The binder covers a surface where exposed hydrophobic side chains on the target's helices meet loops bearing both polar and nonpolar groups. The target is an antitoxin Xre/MbcA/ParS-like toxin-binding domain-containing protein from Burkholderiales, and the binder is a helical miniprotein of 72 residues. All structures here are computer models of the pair, and all outcomes are predictions drawn from them.

Target sequence: MDSFVGLDIPVNEGLLVSEADICTALSISPQTLREEVEENRMFSVAYQNRELYPLFFSDKQFPRDELAEVCKALERLPSVGKWLFLTNPSYSLGGISPLEALKQRKFKQVLVLAYAFADL

Starting binder: MTKEEEIAELKKAYDEAMKALDSASKEEAFKVQEDFLKAFLKIVAKAGGVSEELSEFFVKLHNRVVEKVKSQ

Backbone model:
């Protein structure tokens, strides 16, 4: 299994968490979590033979339906790509990340950008 | 393309991006990073995953962009 060394920091900061932790944070079962991932409403990333989940899925500042629609738009990207897209500053968004743009309710702009990235 | 060819293609894009960052403004640095992210993701998709070698290019470029942004 390949690994992205850039995940060391977010893992150490607790931004990528275990299945048990994300299920607890969302108050959902492991079965429900697997359905969300299968439907491309959520995703996991592989890190050192572990399957970890972005904690931001539990953050109420992100409209759940909007984040899910962005994840669906990114479905063709590898999971590390989805993470990098959502967390890195974007020139097209004026220097903020897609996650920050979602907090600012710029859903359409983020969705358009997500489709452009998914068209690789 | 072979894995060696994919790494070489990413290195070429990386070298061009690092050169562009030497004279970049803050806005230009974000553009360079966004364009590089697209190139990186295209190669990762072809490779079927992210190797440590490929990931090091992205981390190095990201660190350089952070330095550029903080210097302004």
């Amino acid at each position: 299994m390949d690994s992205f060394v850039g995940l060391d920091i977010p893992v150490n900061e607790g931004l990528l968490v275990s299945e048990a932790d994300i299920c607890t944070a969302l108050s959902i079962s492991p079965q429900t979590l697997r359905e969300e991932v299968e439907e491309n409403r959520m995703f996991s990333v592989a890190y050192q033979n572990r399957e970890l989940y972005p904690l931001f899925f539990s953050d109420k500042q992100f409209p759940r339906d909007e984040l899910a629609e962005v994840c669906k738009a990114l479905e063709r990207l590898p999971s590390v790509g989805k993470w990098l897209f959502l967390t890195n500053p974007s020139y097209s968004l004026g220097g903020i990340s897609p996650l920050e743009a979602l907090k600012q309710r710029k859903f359409k702009q983020v969705l358009v950008l997500a489709y452009a990235f998914a068209d690789l | 393309m072979t894995k060696e060819e994919e790494i070489a293609e990413l290195k070429k894009a990386y070298d061009e991006a690092m050169k562009a960052l030497d004279s970049a403004s803050k806005e230009e640095a974000f553009k360079v990073q966004e364009d590089f992210l697209k190139a990186f993701l295209k190669i990762v998709a072809k490779a079927g995953g992210v190797s440590e070698e490929l990931s090091e290019f992205f981390v190095k470029l990201h660190n350089r962009v952070v330095e550029k942004v903080k210097s302004q």

Each candidate is compared with its parent, the best design up to that point.

## Candidate 1

E34R and E56K reverse two charges. The binder's Glu34, on helix 2, hydrogen-bonds to target Ser90, Ser92 and the backbone of Tyr91 and Ser92, and rests against Phe117. Glu56, on helix 3, grazes target Val5.

This candidate is predicted to be an inferior binder, and it has no reliable placement on the target. Arginine probably cannot replace a carboxylate that accepts hydrogen bonds from the loop, although E56K may contribute.

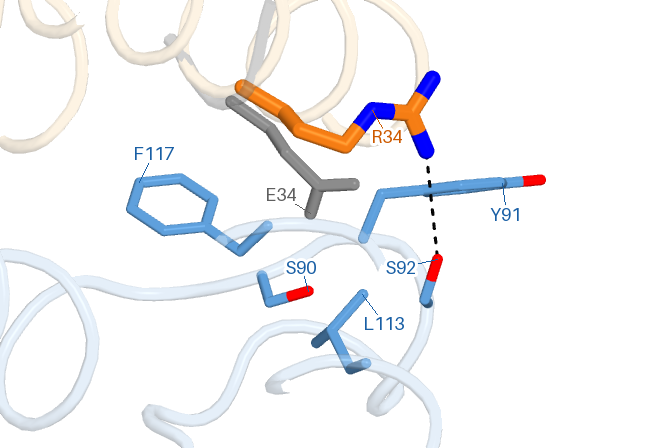
E34R beside target Ser90, Tyr91 and Ser92, with the old side chain gray, the new one orange and target residues blue. Here and below, any dashes link polar atoms that lie close in one sampled model; the text goes by what most predictions agree on, which may be fewer bonds.

## Candidate 2

Q33N shortens a helix 2 residue that brushes target Asn88 and Pro89, while E34K replaces the neighboring glutamate.

Predicted binding deteriorates sharply, and the model settles on no clear complex. Lysine, like arginine, donates hydrogen bonds at a site that appears to need an acceptor.

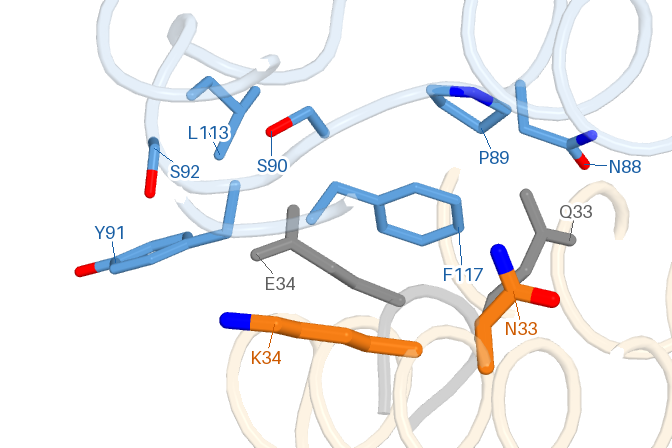
E34K and Q33N near the target loop from Asn88 to Ser92.

## Candidate 3

Q33N now accompanies V59F. Val59, on helix 3, lies against target Phe4.

Computed affinity worsens greatly, leaving the binding geometry uncertain even with Glu34 present. A rigid ring may crowd position 59, or asparagine, a poor helix former, may unsettle helix 2.

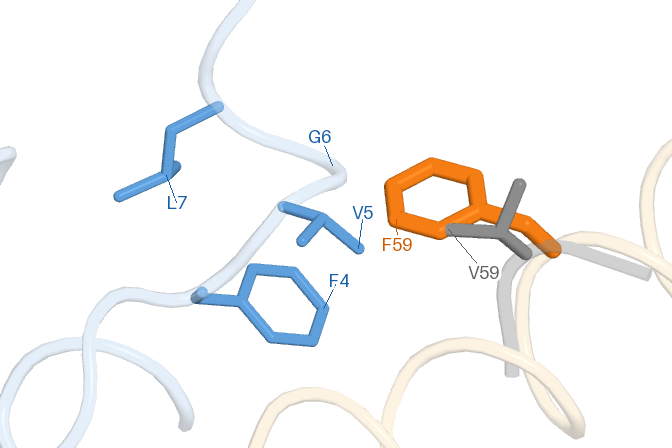
V59F beside target Phe4, Val5 and Gly6.

## Candidate 4

The substitutions are L41A, G49E and V50A. Leu41, on helix 2, sits against target Leu77 and Gly81. In the following binder loop, Gly49 skims target Asp2, while Val50 contacts Phe4 and Val80 and shares a backbone hydrogen bond with Ser3.

Predicted binding moves far downward, with no dependable docking. The alanines likely give up hydrophobic burial, and Glu49 may stiffen the loop or repel target Asp2.

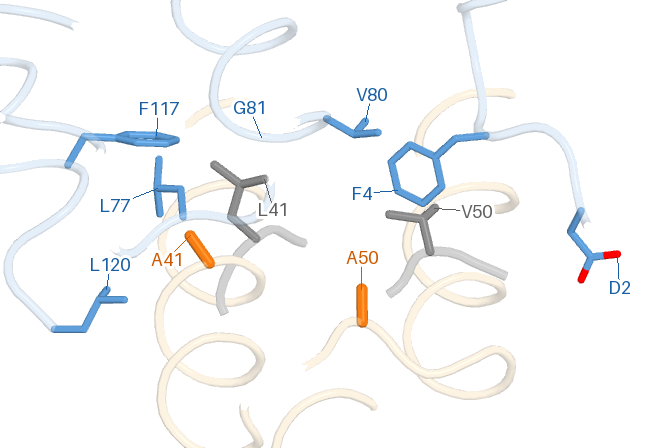
L41A and V50A near target Phe4, Leu77, Val80 and Gly81.

## Candidate 5

E34K and L41A change both the glutamate bonded to the target's serine loop and the leucine facing target Gly81.

The pair is likely a major setback, and its position on the target is unresolved. Polar and hydrophobic anchoring probably suffer together.

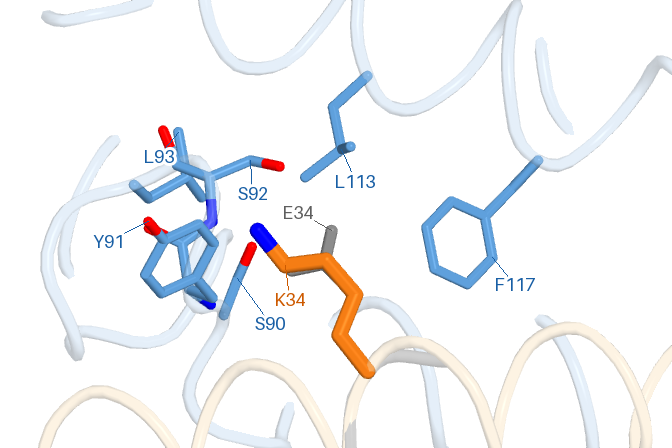
E34K near target Ser90, Ser92 and Phe117, with the variant laid onto the earlier design's pose.

## Candidate 6

This candidate combines I7V, E16K, Q33F and H62Q. Ile7 and Glu16, on helix 1, make no lasting target contact. Gln33 and helix 3's His62 both lightly touch target Asn88.

The model indicates a stronger interface, so this becomes the parent. Phe33 lies against target Asn88, Gln62 hydrogen-bonds to it, and Glu34 adds packing with Tyr91. Binder Phe40 and Val59 lose contact with target Phe4, as does Glu52 with Val5. Engaging Asn88 with both a ring and an amide plausibly outweighs those losses, though no substitution is isolated.

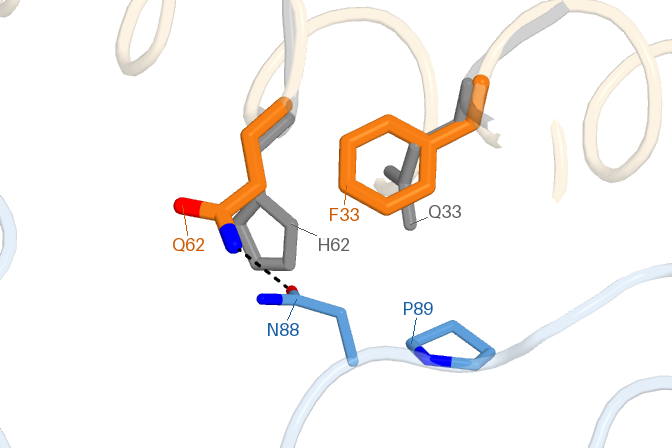
Q33F and H62Q beside target Asn88 and Pro89.

## Candidate 7

E34T shortens the glutamate that reaches the target's serines. V50T adds a hydroxyl to the valine contacting target Phe4 and Val80.

The result is expected to be a poorer binder. Thr34 keeps its contacts with target Tyr91 but loses both serines and Phe117, and Thr50 makes only glancing contacts. New packing by binder Phe33 and Phe40 does not compensate. Threonine seems too short at 34 and perhaps too polar at 50.

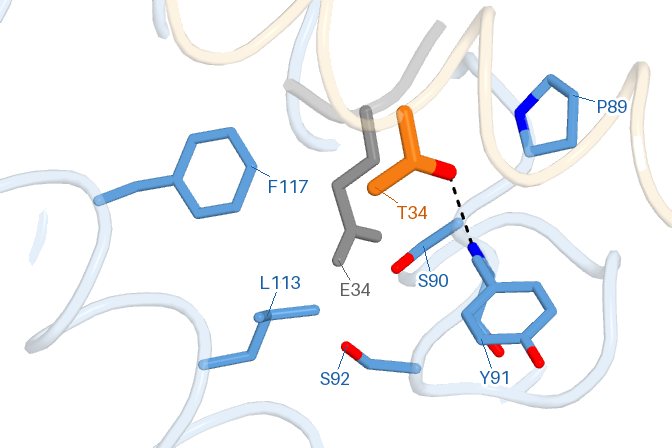
E34T near target Ser90, Tyr91, Ser92 and Phe117.

## Candidate 8

F30Y alters a helix 2 ring lying on target Pro89, Tyr91 and Gly95. L41F enlarges the leucine that meets target Leu77, Gly81 and Phe117.

Modelled binding deteriorates. Tyr30 keeps the same partners, while Phe41 additionally reaches target Leu84 and Phe85. The contacts do not explain the decline, though the ring at 41 may fit awkwardly.

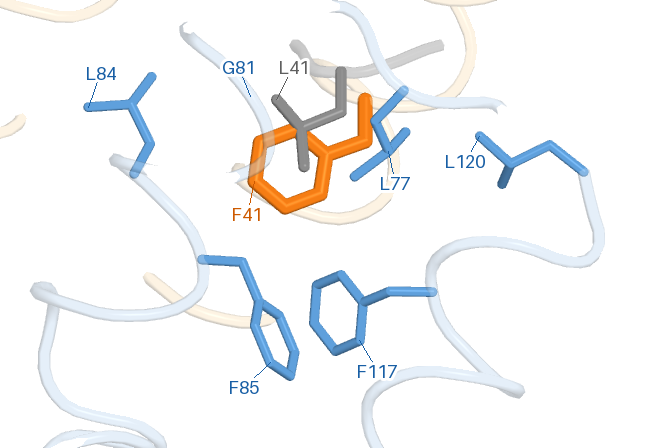
L41F among target Leu77, Gly81, Leu84, Phe85 and Phe117.

## Candidate 9

F33M and Q62H replace the residues engaging target Asn88, and F40W enlarges a helix 2 ring resting on target Leu84.

Predicted affinity worsens. Met33 leaves the interface and His62 only grazes Asn88. Trp40 gains target Phe4, but Glu34 loses its Tyr91 packing and its bonds to Ser90 and the Ser92 backbone. A looser hold on this target loop is the likely cost.

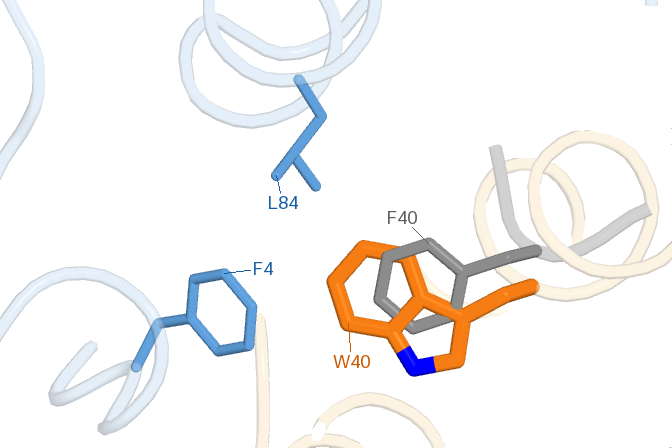
F40W beside target Phe4 and Leu84.

## Candidate 10

F30W, E34Y, L37Y and V50W introduce large aromatics. Phe30 and Glu34 meet the target loop around Tyr91, Leu37 contacts target Leu84 and Phe117, and Val50 contacts Phe4 and Val80.

In the model, binding falls far below the parent's, and no convincing complex forms. Crowding and the missing carboxylate are both plausible causes.

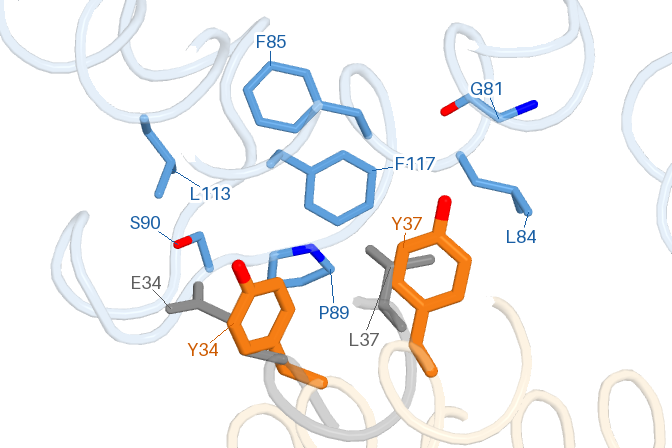
E34Y and L37Y near target Leu84, Ser90 and Phe117.

## Candidate 11

F30Y, at the ring on target Pro89, Tyr91 and Gly95, joins S51T and V59L. The loop residue Ser51 brushes target Ser3, and Val59 now just reaches target Val5 and Gly6.

The set is likely an improvement and becomes the parent. Tyr30 preserves its contacts, Thr51 skims target Asp2, and Leu59 settles against Val5 and Gly6. Leucine's extra reach may close a gap. Since Tyr30 is tolerated here, L41F becomes the stronger suspect in candidate 8.

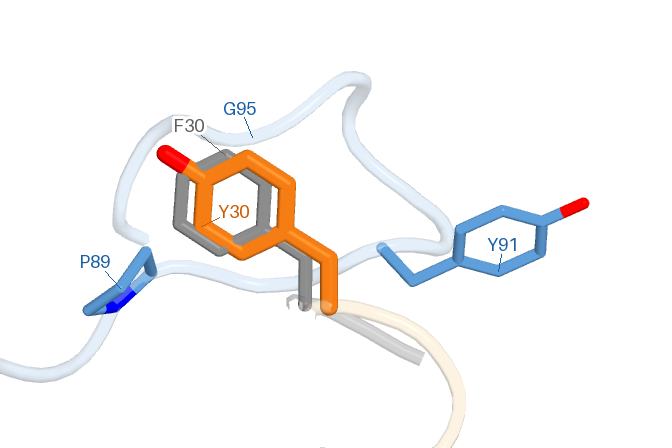
F30Y beside target Pro89, Tyr91 and Gly95.

## Candidate 12

E9L, on helix 1, and V32I, on helix 2, replace residues with no persistent target contact.

The modelled interface strengthens, and both are carried forward. Neither new residue engages the target, while binder Val44 and Val50 loosen from target Pro78 and Val80, respectively. The contacts offer no explanation, though a steadier binder fold is possible.

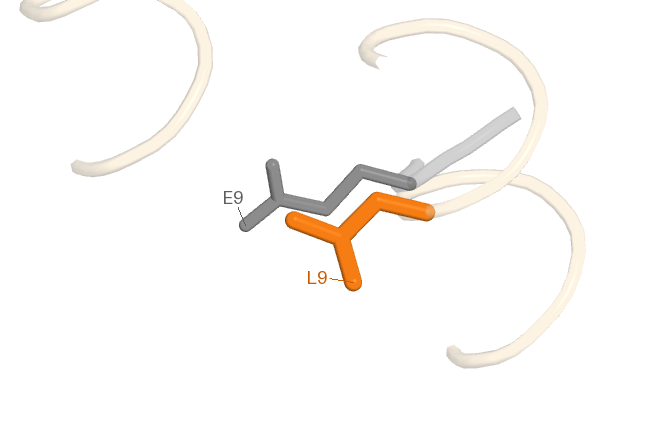
E9L, with no target residue close enough to be drawn.

## Candidate 13

L41I shifts the branching of the side chain facing target Leu77, Gly81 and Phe117. L59N makes the residue against target Val5 polar.

This is predicted to be a weaker binder. Ile41 keeps the same partners, and nearby binder residues gain contact with target Phe4 and Pro78, but Asn59 disengages. Losing the nonpolar cover on Val5 is the simplest explanation, although isoleucine may also fit less well.

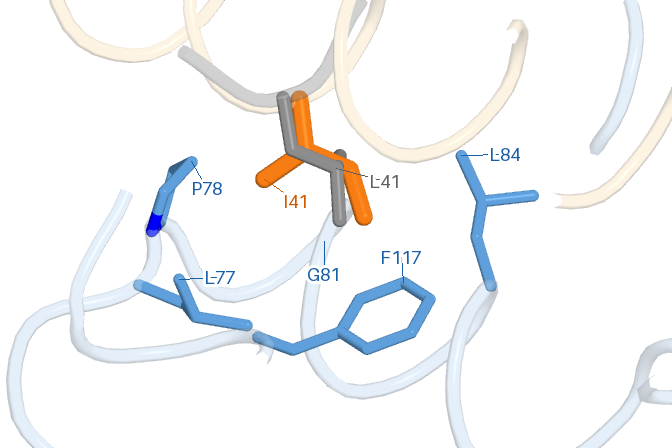
L41I among target Leu77, Gly81 and Phe117.

## Candidate 14

The substitutions are V50S, F58I, L59R and Q62R. Val50 now only skirts the target's N-terminal segment and Val80. On helix 3, Phe58 contacts target Val5 and Leu84, Leu59 contacts Val5, and Gln62 bonds to Asn88.

Computed binding deteriorates severely, without a trustworthy arrangement of the chains. Helix 3 probably loses both its hydrophobic fit and its amide pairing.

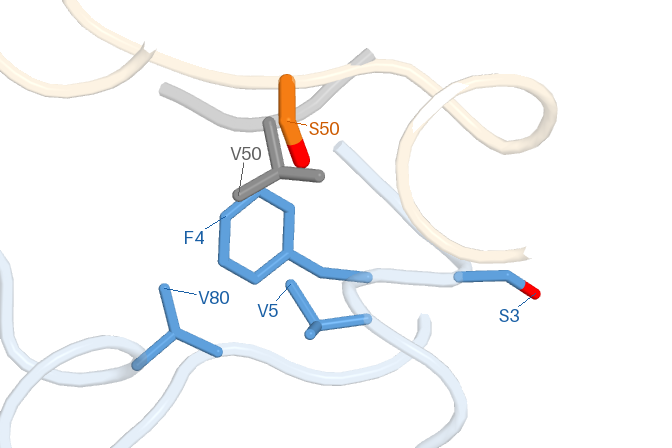
V50S near target Ser3, Phe4, Val5 and Val80.

## Candidate 15

V44I lengthens a helix 2 residue that grazes target Pro78. K68V replaces a helix 3 lysine outside the interface.

Predicted affinity improves, making this the parent. Ile44 sits against Pro78, binder Ala45 gains target Leu120, and Val68 stays clear of the target. The added carbon at 44 probably fills space beside the proline ring, though K68V may help indirectly.

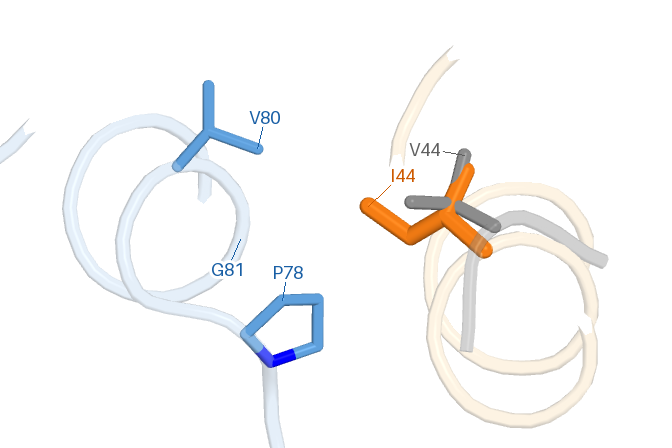
V44I near target Pro78, Val80 and Gly81.

## Candidate 16

F33Y adds a hydroxyl to the ring on target Asn88. L41V shortens the leucine now touching target Leu77, Gly81, Leu84 and Phe117.

Modelled binding drops steeply. Tyr33 gains a hydrogen bond to Asn88, but Val41 no longer reaches Leu84. Despite some new packing nearby, binder Glu34 loses target Phe117, Ala45 loses Leu120, and Ser55 loses its bond to the Val5 backbone. The smaller residue at 41 may let the binder shift, though Tyr33 could share responsibility.

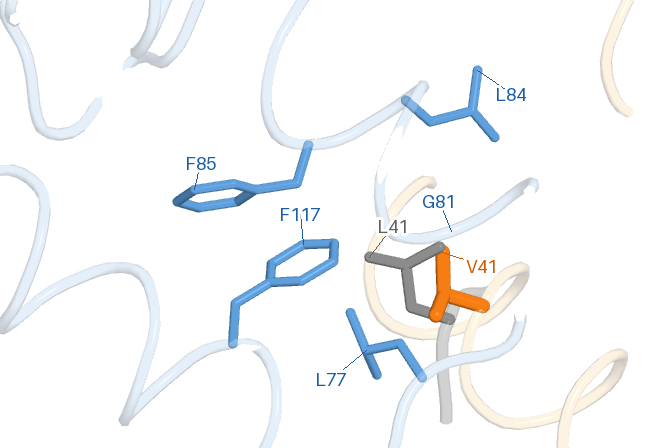
L41V among target Leu77, Gly81, Leu84 and Phe117.

## The resulting design

Candidate 15 is the best overall, with a confidently modelled interface and predicted binding far better than the start's. It carries I7V, E9L, E16K, F30Y, V32I, Q33F, V44I, S51T, V59L, H62Q and K68V.

Final binder: MTKEEEVALLKKAYDKAMKALDSASKEEAYKIFEDFLKAFLKIIAKAGGVTEELSEFFLKLQNRVVEVVKSQ

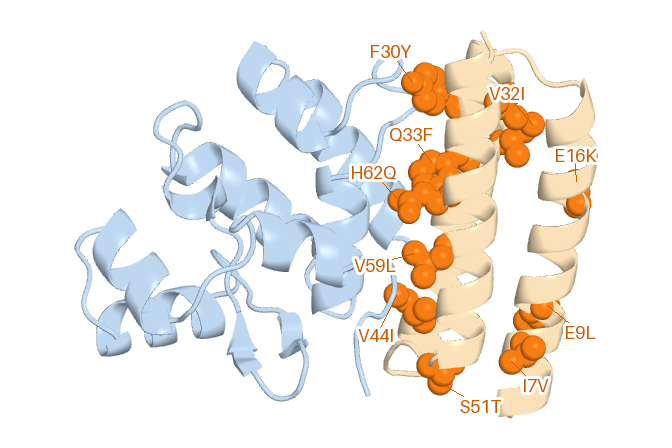
The final complex, with the target pale blue, the binder pale orange and side chains that differ from the start as orange spheres.

## What the target favors

Substitutions always come in groups, so preferences at single positions are inferences. At the target loop from Asn88 to Gly95, the predictions favor a long hydrogen-bond acceptor, binder Glu34, with phenylalanine or tyrosine at 30. Binder Phe33 and Gln62 suit target Asn88.

Across the target's helices, they favor close hydrophobic packing: binder Leu37 on Phe117, Phe40 and Phe58 on Leu84, Ile44 on Pro78, and Leu41 over Gly81, where the absent side chain leaves room. Target Phe4 and Val5 suit the modest nonpolar side chains of binder Val50 and Leu59, with Ser55 bonding to the target backbone.

The predictions argue against replacing binder Glu34, especially with a positive charge, against changing the size or branching of Leu41, and against polar or bulky aromatic residues at 50 and 59. Additional contacts appear to help only when these anchors keep their fit.